The target, a NadR/Ttd14 AAA domain-containing protein: MKIAITGAHRVGKTTLAEKLQEHLVDYEFRMEPYHELTELGYEFSEQPTVSDFLEQLDYSITQISTSDRNVIYDRCPIDFLAYIQAIDGSGNIQSIFNKVESIISELDLLVFVPIEEPDLIPGDTSDFQELREDVNEIMADWIGDFGVDVIEVRGTLSNRLEQILSKVTRQTK

The starting binder, a nanobody of 115 residues: QLQLVESGGGLVQAGGSMRLSCAASRNINNLVVGWHRQAPGKQRELVAKINSGSTDYADSVKGRFTISRDNTKNTVYLQMNSLKVEDTAVYYCAAFNIYSDGLYWGQGTQVTVSS

Predicted complex (target, then binder):
């Protein structure tokens, strides 16, 4: 199966994806595009930009299109499209959405990790918090529109992991 | 994986000054970096934060504390002036960015302000 772990920043996706891979030992793991692009020498802007999220979107498409076996992805193209929409809501994204829809059809399971309370940074964390909330709402609205099975996971790391493993076991006969 | 290491804490008399450093193991250009503090028996609170040229401060430290960064050294500083006994706490560095899911904390440095 091809499984993508999706959601806004600071929801614990990476820890969940790594833990899931430990239980699915025959799966490959694809790190989030930010990490891979940084290793390749790409320099991200200090402020969020559409072009930086487009670069990650294109890389994420490549991760999916070049994989041919059991894979866990930390983020997928839907994540980056949601950020682009949140940053430039006046832009026409329909052609990008259609491209994303095509590549997402290669996935078997979308795992959506929504924002939960409490916040991971103590005190007032208003910096980028509005963007985080906008992305979460956009993803929640879109996640069911790609024709791929979706599971929304909540609770502790162990609770989220159990929810995913139960879903994966049911889909494998 | 991003590592954060705080330094510069110690004992200082009231009215004195101290500078804390938060050294990152990677480039900090696109990070939001914050200083937090936790006094005995109190909840951890945000003291100051910095991103791409924007700074923000808790009301209790405005005009006395200054956050800054040096991208060539991957280091964020907290300059603390006119220190009060009430500033006594463990000071923690924390960082994240919007491109990555990671939230990272340092191990903390003790600041003790004596009268």
């Amino acid at each position: 199966m091809k499984i993508a772990i999706t959601g806004a920043h600071r929801v614990g996706k990476t820890t969940l994806a790594e833990k899931l891979q430990e239980h699915l030992v025959d799966y490959e793991f694809r790190m989030e595009p930010y990490h891979e692009l940084t290793e390749l020498g790409y320099e991200f802007s200090e402020q969020p930009t559409v072009s930086d999220f487009l670069e990650q979107l294109d890389y994420s498409i490549t991760q999916i299109s070049t994989s041919d076996r059991n894979v866990i992805y930390d983020r997928c193209p839907i994540d980056f499209l949601a950020y682009i929409q949140a940053i430039d809501g006046s832009g026409n994204i329909q052609s990008i959405f259609n491209k994303v829809e095509s590549i997402i059809s290669e996935l078997d399971l979308l795992v959506f990790v929504p924002i939960e309370e409490p916040d991971l940074i103590p005190g007032d964390t208003s910096d980028f918090q509005e963007l985080r909330e906008d992305v979460n709402e956009i993803m929640a609205d879109w996640i069911g529109d790609f024709g791929v099975d979706v599971i929304e996971v909540r609770g502790t790391l162990s609770n989220r992991l159990e929810q995913i493993l139960s879903k994966v076991t049911r889909q494998t006969k | 994986q991003l590592q954060l290491v705080e330094s510069g804490g110690g004992l200082v008399q009231a009215g004195g000054s101290m500078r804390l450093s938060c050294a990152a193991s990677r480039n900090i250009n696109n990070l939001v970096v914050g200083w937090h503090r936790q006094a005995p028996g109190k909840q951890r609170e945000l003291v100051a934060k910095i991103n791409s040229g924007s700074t923000d401060y808790a009301d209790s430290v405005k005009g006395r504390f200054t956050i800054s960064r040096d991208n060539t050294k991957n280091t964020v500083y907290l300059q603390m002036n006119s220190l009060k006994v009430e500033d006594t706490a463990v000071y923690y560095c924390a960082a994240f960015n919007i491109y990555s899911d990671g939230l990272y904390w340092g191990q903390g440095t003790q600041v003790t302000v004596s009268s």

Residues are numbered sequentially along each chain, not by an antibody scheme. All structures and effects on binding are computed predictions, not measurements.

The site on the target includes a loop running from A8 into a helix at K13 and T14, an aromatic-rich region around Y34, F44 and F53, and a loop carrying D127 and F128. The nanobody's CDR3 reaches all of these, while CDR1 and CDR2 meet target residues such as Y34, E46 and D127. Each mutant is compared with the working design, the best sequence so far.

## Mutant 1: I98V

With I98V in CDR3, the predicted strength of binding grows. Isoleucine packs against the target's H9, P48, F53 and F128, and the shorter valine keeps all but H9. Binder Y99 gains contact with target P48, while binder N51 settles against target D127 and replaces S52 as the hydrogen-bond partner of target Q47. A smaller side chain may let its neighbours fit better. I98V is carried forward.

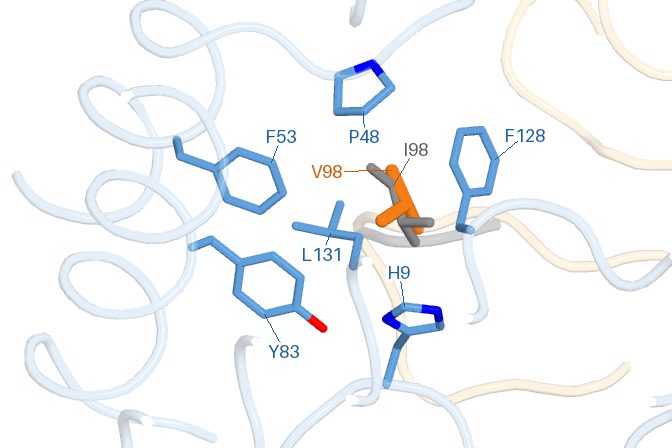
I98V, with the old side chain in gray, the new one in orange, and target residues including H9, P48, F53 and F128 in blue. Dashes in these pictures mark polar contacts in a single prediction; the discussion ignores those that don't recur across predictions.

## Mutant 2: S52G

Against the working design, S52G in CDR2 likely ties on predicted binding. Serine lies against target E46 and hydrogen-bonds to it, whereas glycine hardly reaches it. Binder V98 also loses contact with target F53. The serine's bond seems dispensable, but with nothing gained, S52 stays.

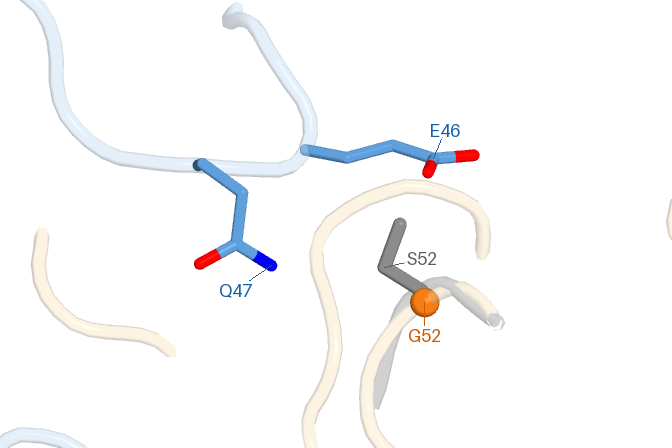
S52G beside target E46 and Q47.

## Mutant 3: F96I

F96I in CDR3 comes with a predicted loss of affinity. Isoleucine keeps the contact with target R10 and adds I121, and binder V98 picks up target H9. However, binder N51 loses its hydrogen bonds to target Q47 and D127, and binder V32 parts from D127. Replacing a flat ring with a branched side chain may unsettle the neighbouring loops. F96 stays.

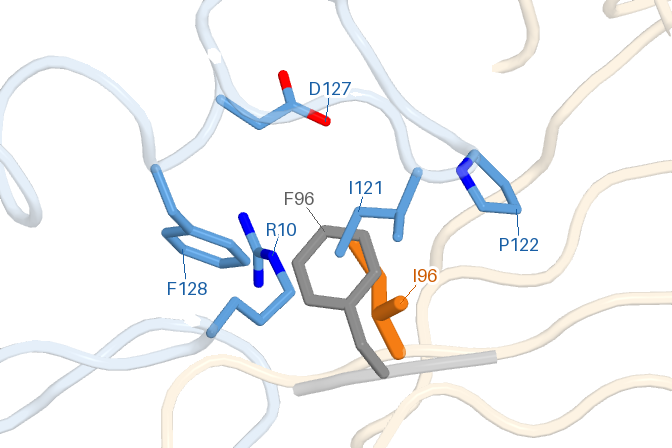
F96I with target R10, I121, D127 and F128.

## Mutant 4: R26H

The R26H mutant is expected to associate about as readily as the working design. This CDR1 arginine forms a salt bridge with target E39 in the starting model, but in the working design it only grazes target H35 and T38. Histidine likewise just brushes E39, which suggests a peripheral position. The change is not kept.

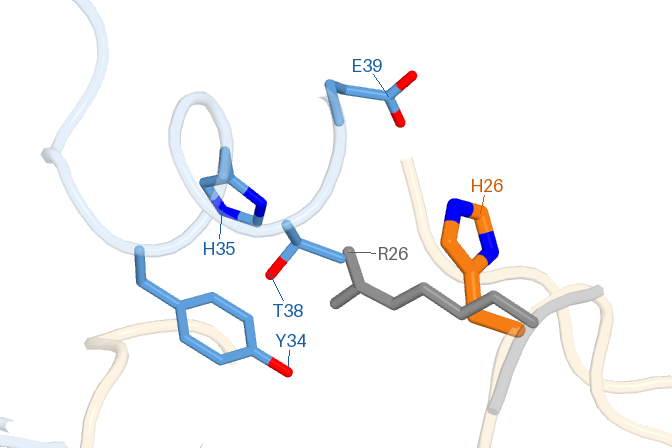
R26H near target Y34, H35, T38 and E39.

## Mutant 5: L31Y

With L31Y in CDR1, modelled affinity improves. Leucine has no consistent partner on the target, and tyrosine only skims target Y34, while a salt bridge from binder R69 to target E46 disappears. These contacts do not explain the gain. L31Y joins I98V in the working design.

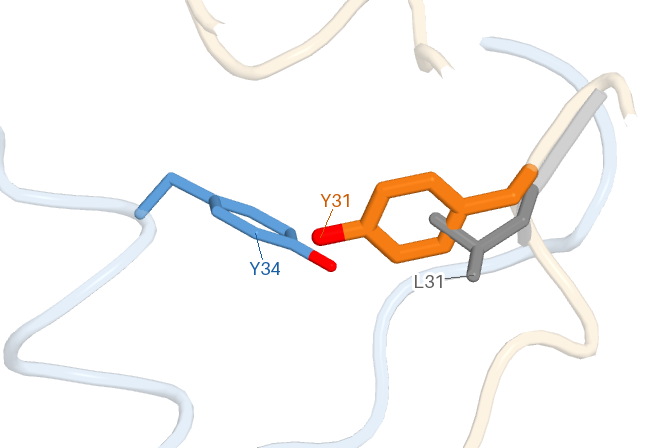
L31Y beside target Y34.

## Mutant 6: D101W

Incorporating D101W in CDR3 is predicted to reduce affinity sharply. Aspartate hydrogen-bonds to the target backbone from R10 through T14 and forms a salt bridge with target K13. This stretch resembles a phosphate-binding loop, whose backbone NH groups suit a compact anion. Tryptophan is bulky and uncharged, so it probably cannot fill that role. The mutant cannot be placed reliably on the target, and D101 stays.

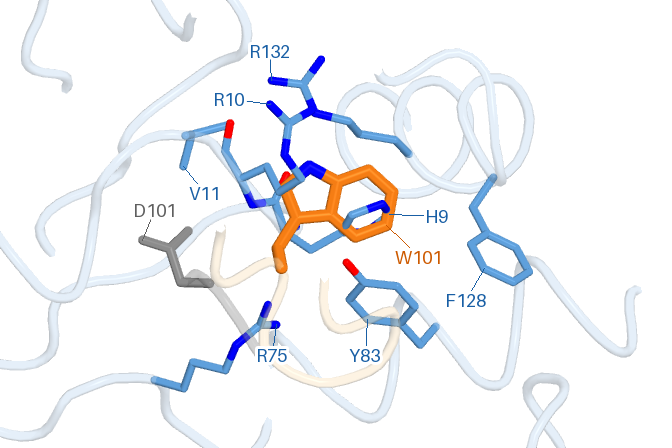
D101W laid onto the working design's pose, with target H9, R10, V11, R75 and Y83.

## Mutant 7: N29R

For N29R in CDR1, the computed strength of binding holds steady. Arginine keeps the asparagine's packing against target E46, adding a salt bridge to it and a hydrogen bond to the backbone of target F44. Such bonds may only repay the cost of shedding water and ordering a flexible side chain. N29 is retained.

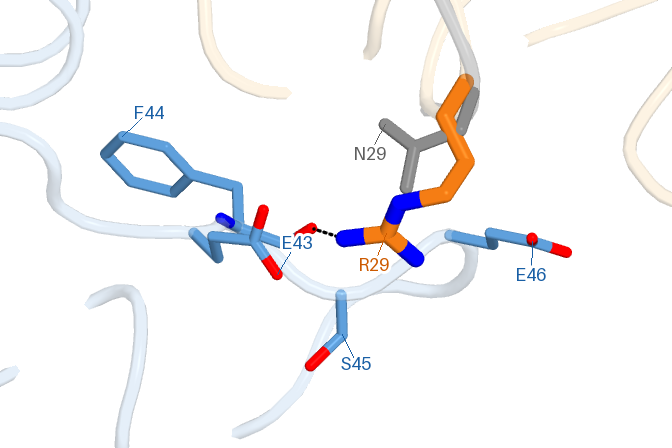
N29R alongside target E43, F44, S45 and E46.

## Mutant 8: V32P

Against the working design, V32P in CDR1 loses heavily on predicted binding. Valine rests against target D127 and F128, but the proline mutant yields no trustworthy arrangement from which to read contacts. Proline restricts the backbone and lacks an amide hydrogen, so it may distort this part of the nanobody. V32 stays.

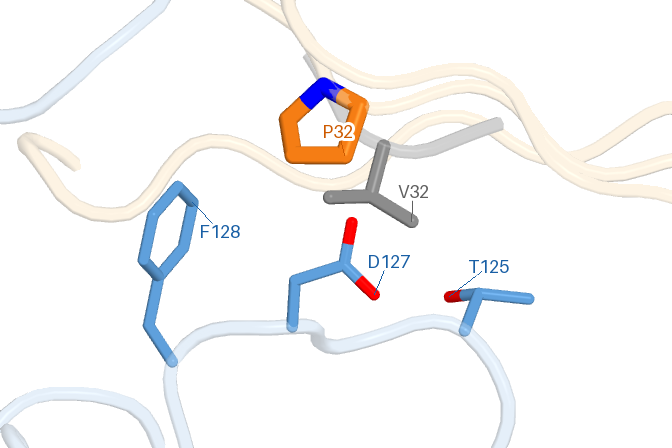
V32P with target T125, D127 and F128.

## Mutant 9: N30D

N30D in CDR1 registers as roughly neutral for predicted affinity. Aspartate preserves the hydrogen bond to target Y34 and packs against Y34 and F44, while binder N97 loses its packing on Y34. The similar shape seems to serve equally well despite the charge. The working design keeps N30.

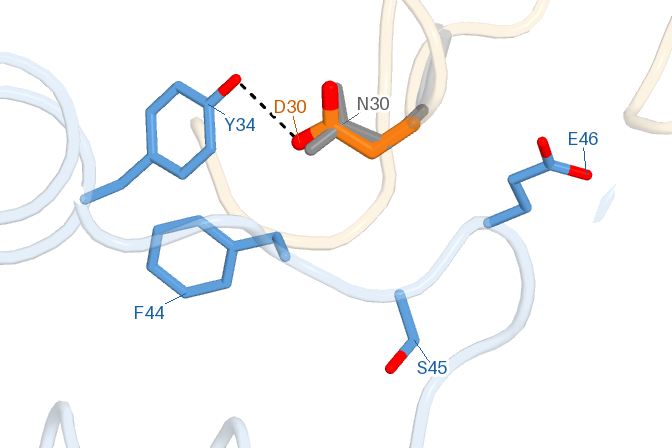
N30D near target Y34, F44, S45 and E46.

## Mutant 10: Y99V

The Y99V mutant is predicted to associate far less readily than the working design. This CDR3 tyrosine nestles among the target's Y34, F44, P48, D52 and F53, hydrogen-bonding to D52 and to the backbone of S45 and Q47. With valine, the binding geometry becomes uncertain. It is probably too short to span this pocket, and Y99 stays.

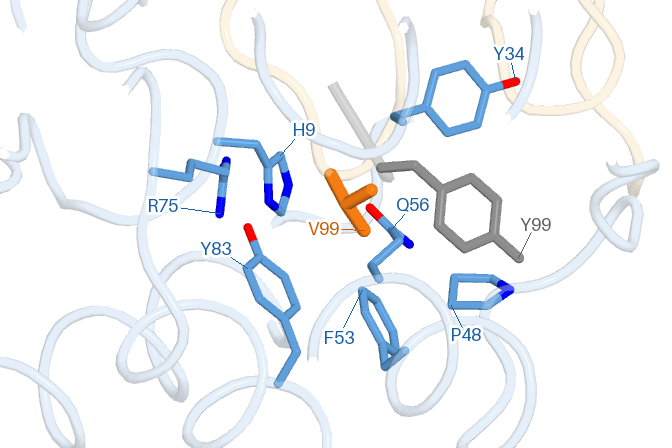
Y99V among target residues including Y34, P48, F53 and Q56.

## Mutant 11: N97T

With N97T in CDR3, computed affinity improves over the working design. Asparagine both touches and hydrogen-bonds to target Y34, and threonine keeps only the packing. Its branched side chain might steady the loop, but the contacts alone do not account for the result. N97T is carried forward with I98V and L31Y.

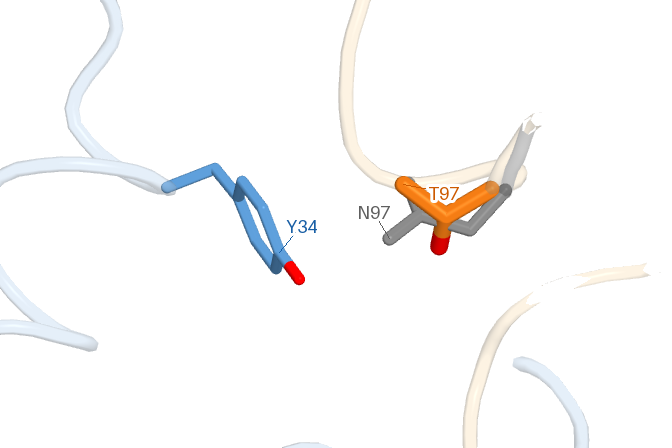
N97T beside target Y34.

## Mutant 12: F96M

Incorporating F96M is expected to reduce affinity. In the current working design, this CDR3 ring lies against target H9, R10 and F128. Methionine retains only R10, although binder N30 gains contact with target F44. Since isoleucine also falls short, the position seems to need a broad aromatic face more than hydrophobicity alone. F96 stays.

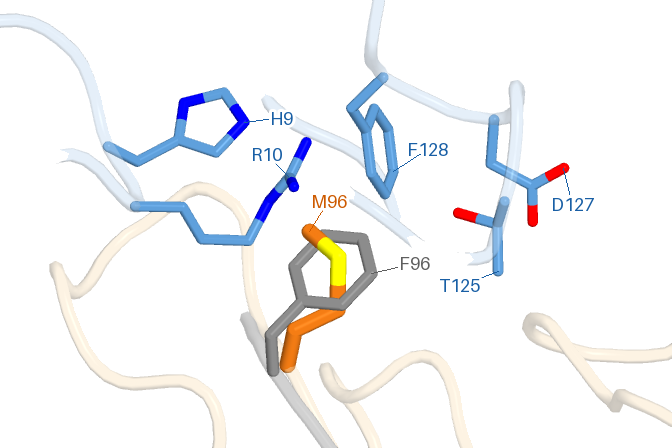
F96M with target H9, R10, D127 and F128.

## Mutant 13: V32H

For V32H in CDR1, the predicted strength of binding shrinks greatly. Histidine keeps the contact with target F128 but loses D127. Binder K49 and N51 also stop packing against D127, and N51 loses its hydrogen bond to target Q47. Closer contact between binder Y31 and target Y34 does not compensate. The larger, more polar ring plausibly pushes the target's D127 loop away, and the change is dropped.

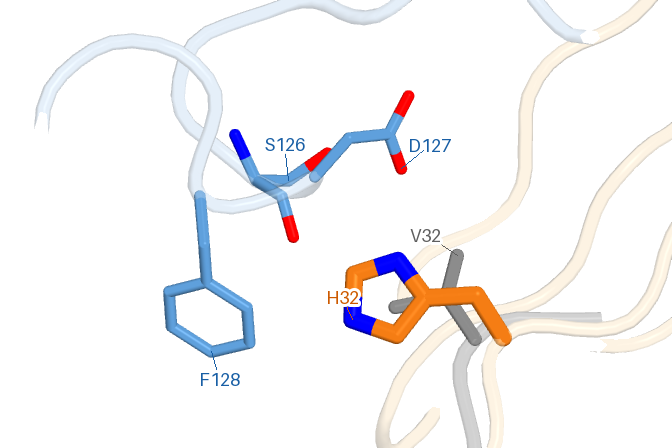
V32H beside target S126, D127 and F128.

## Mutant 14: D101Y

Against the working design, D101Y in CDR3 is predicted to lose on binding by a wide margin. Tyrosine packs against the target's A8, K13, D74 and R75, and hydrogen-bonds to R75, D79 and the backbone of I5. Gone, though, are the salt bridge with K13 and the bonds to the target backbone from R10 through T14. As with tryptophan, an aromatic ring appears to be no substitute for a well-placed charge. D101 stays.

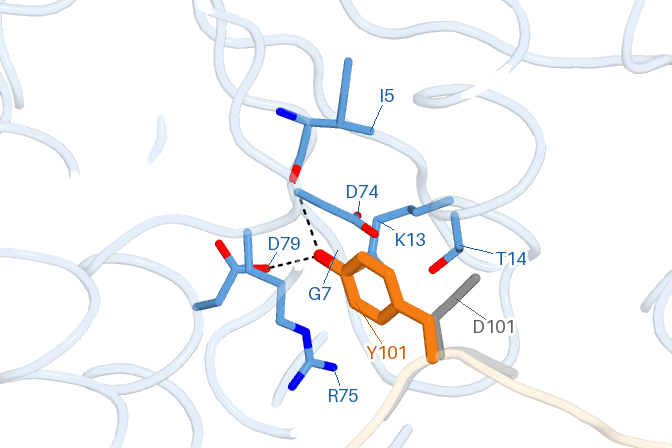
D101Y with target I5, K13, T14, D74, R75 and D79.

## Mutant 15: Y99F

Y99F in CDR3 makes little difference to modelled affinity. Phenylalanine gives up the hydrogen bonds to target S45, Q47 and D52 but preserves the ring's packing, and binder V98 gains contact with target F53 and Y83. Read alongside Y99V, this suggests that the ring matters more than the hydroxyl. The working design keeps Y99.

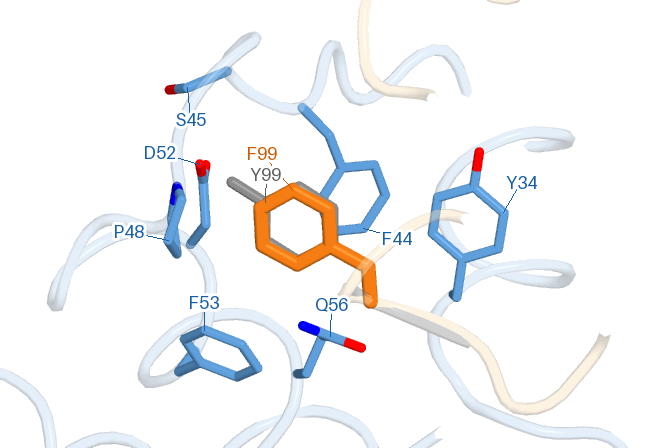
Y99F among target Y34, F44, P48, D52 and F53.

## Mutant 16: N30P

The N30P mutant is predicted to associate about as readily as the working design. In CDR1, proline trades the hydrogen bond to target Y34 for packing against target F44. Among other shifts, binder R69 regains its salt bridge with target E46, and binder Y99 loses its bond to the backbone of target S45. The gains and losses may cancel, and N30 stays.

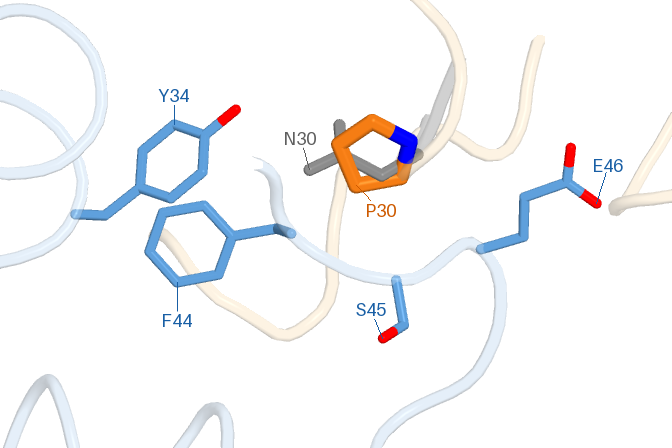
N30P near target Y34, F44, S45 and E46.

## The final design

The best design of the series combines L31Y, N97T and I98V: QLQLVESGGGLVQAGGSMRLSCAASRNINNYVVGWHRQAPGKQRELVAKINSGSTDYADSVKGRFTISRDNTKNTVYLQMNSLKVEDTAVYYCAAFTVYSDGLYWGQGTQVTVSS

Its predicted binding is far better than that of the starting nanobody, and its interface is modelled with moderate confidence. In this model, binder Y31 hydrogen-bonds to target Y34.

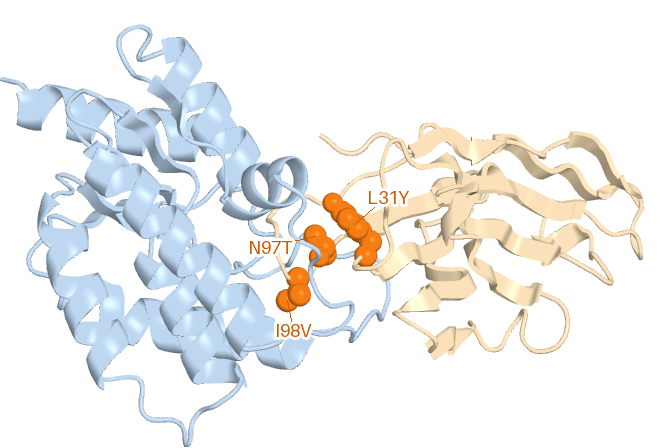
The whole final complex, with the target in pale blue, the binder in pale orange, and the L31Y, N97T and I98V side chains as orange spheres.

The predictions favor a binder anchored through CDR3. Position 101 calls for a small, negatively charged side chain to meet the target's K13 and the backbone around it. Position 99 needs an aromatic ring, tyrosine or phenylalanine, among the target's Y34, F44, P48 and F53. Phenylalanine is preferred at 96, against target H9, R10 and F128, with compact threonine and valine at 97 and 98. In CDR1, valine at 32 suits target D127 and F128, and tyrosine is favored over leucine at 31.

Binder positions 26, 29, 30 and 52 tolerate the changes tried without benefiting from them. The changes to avoid are bulky neutral rings at 101, loss of the ring at 96 or 99, and proline or histidine at 32.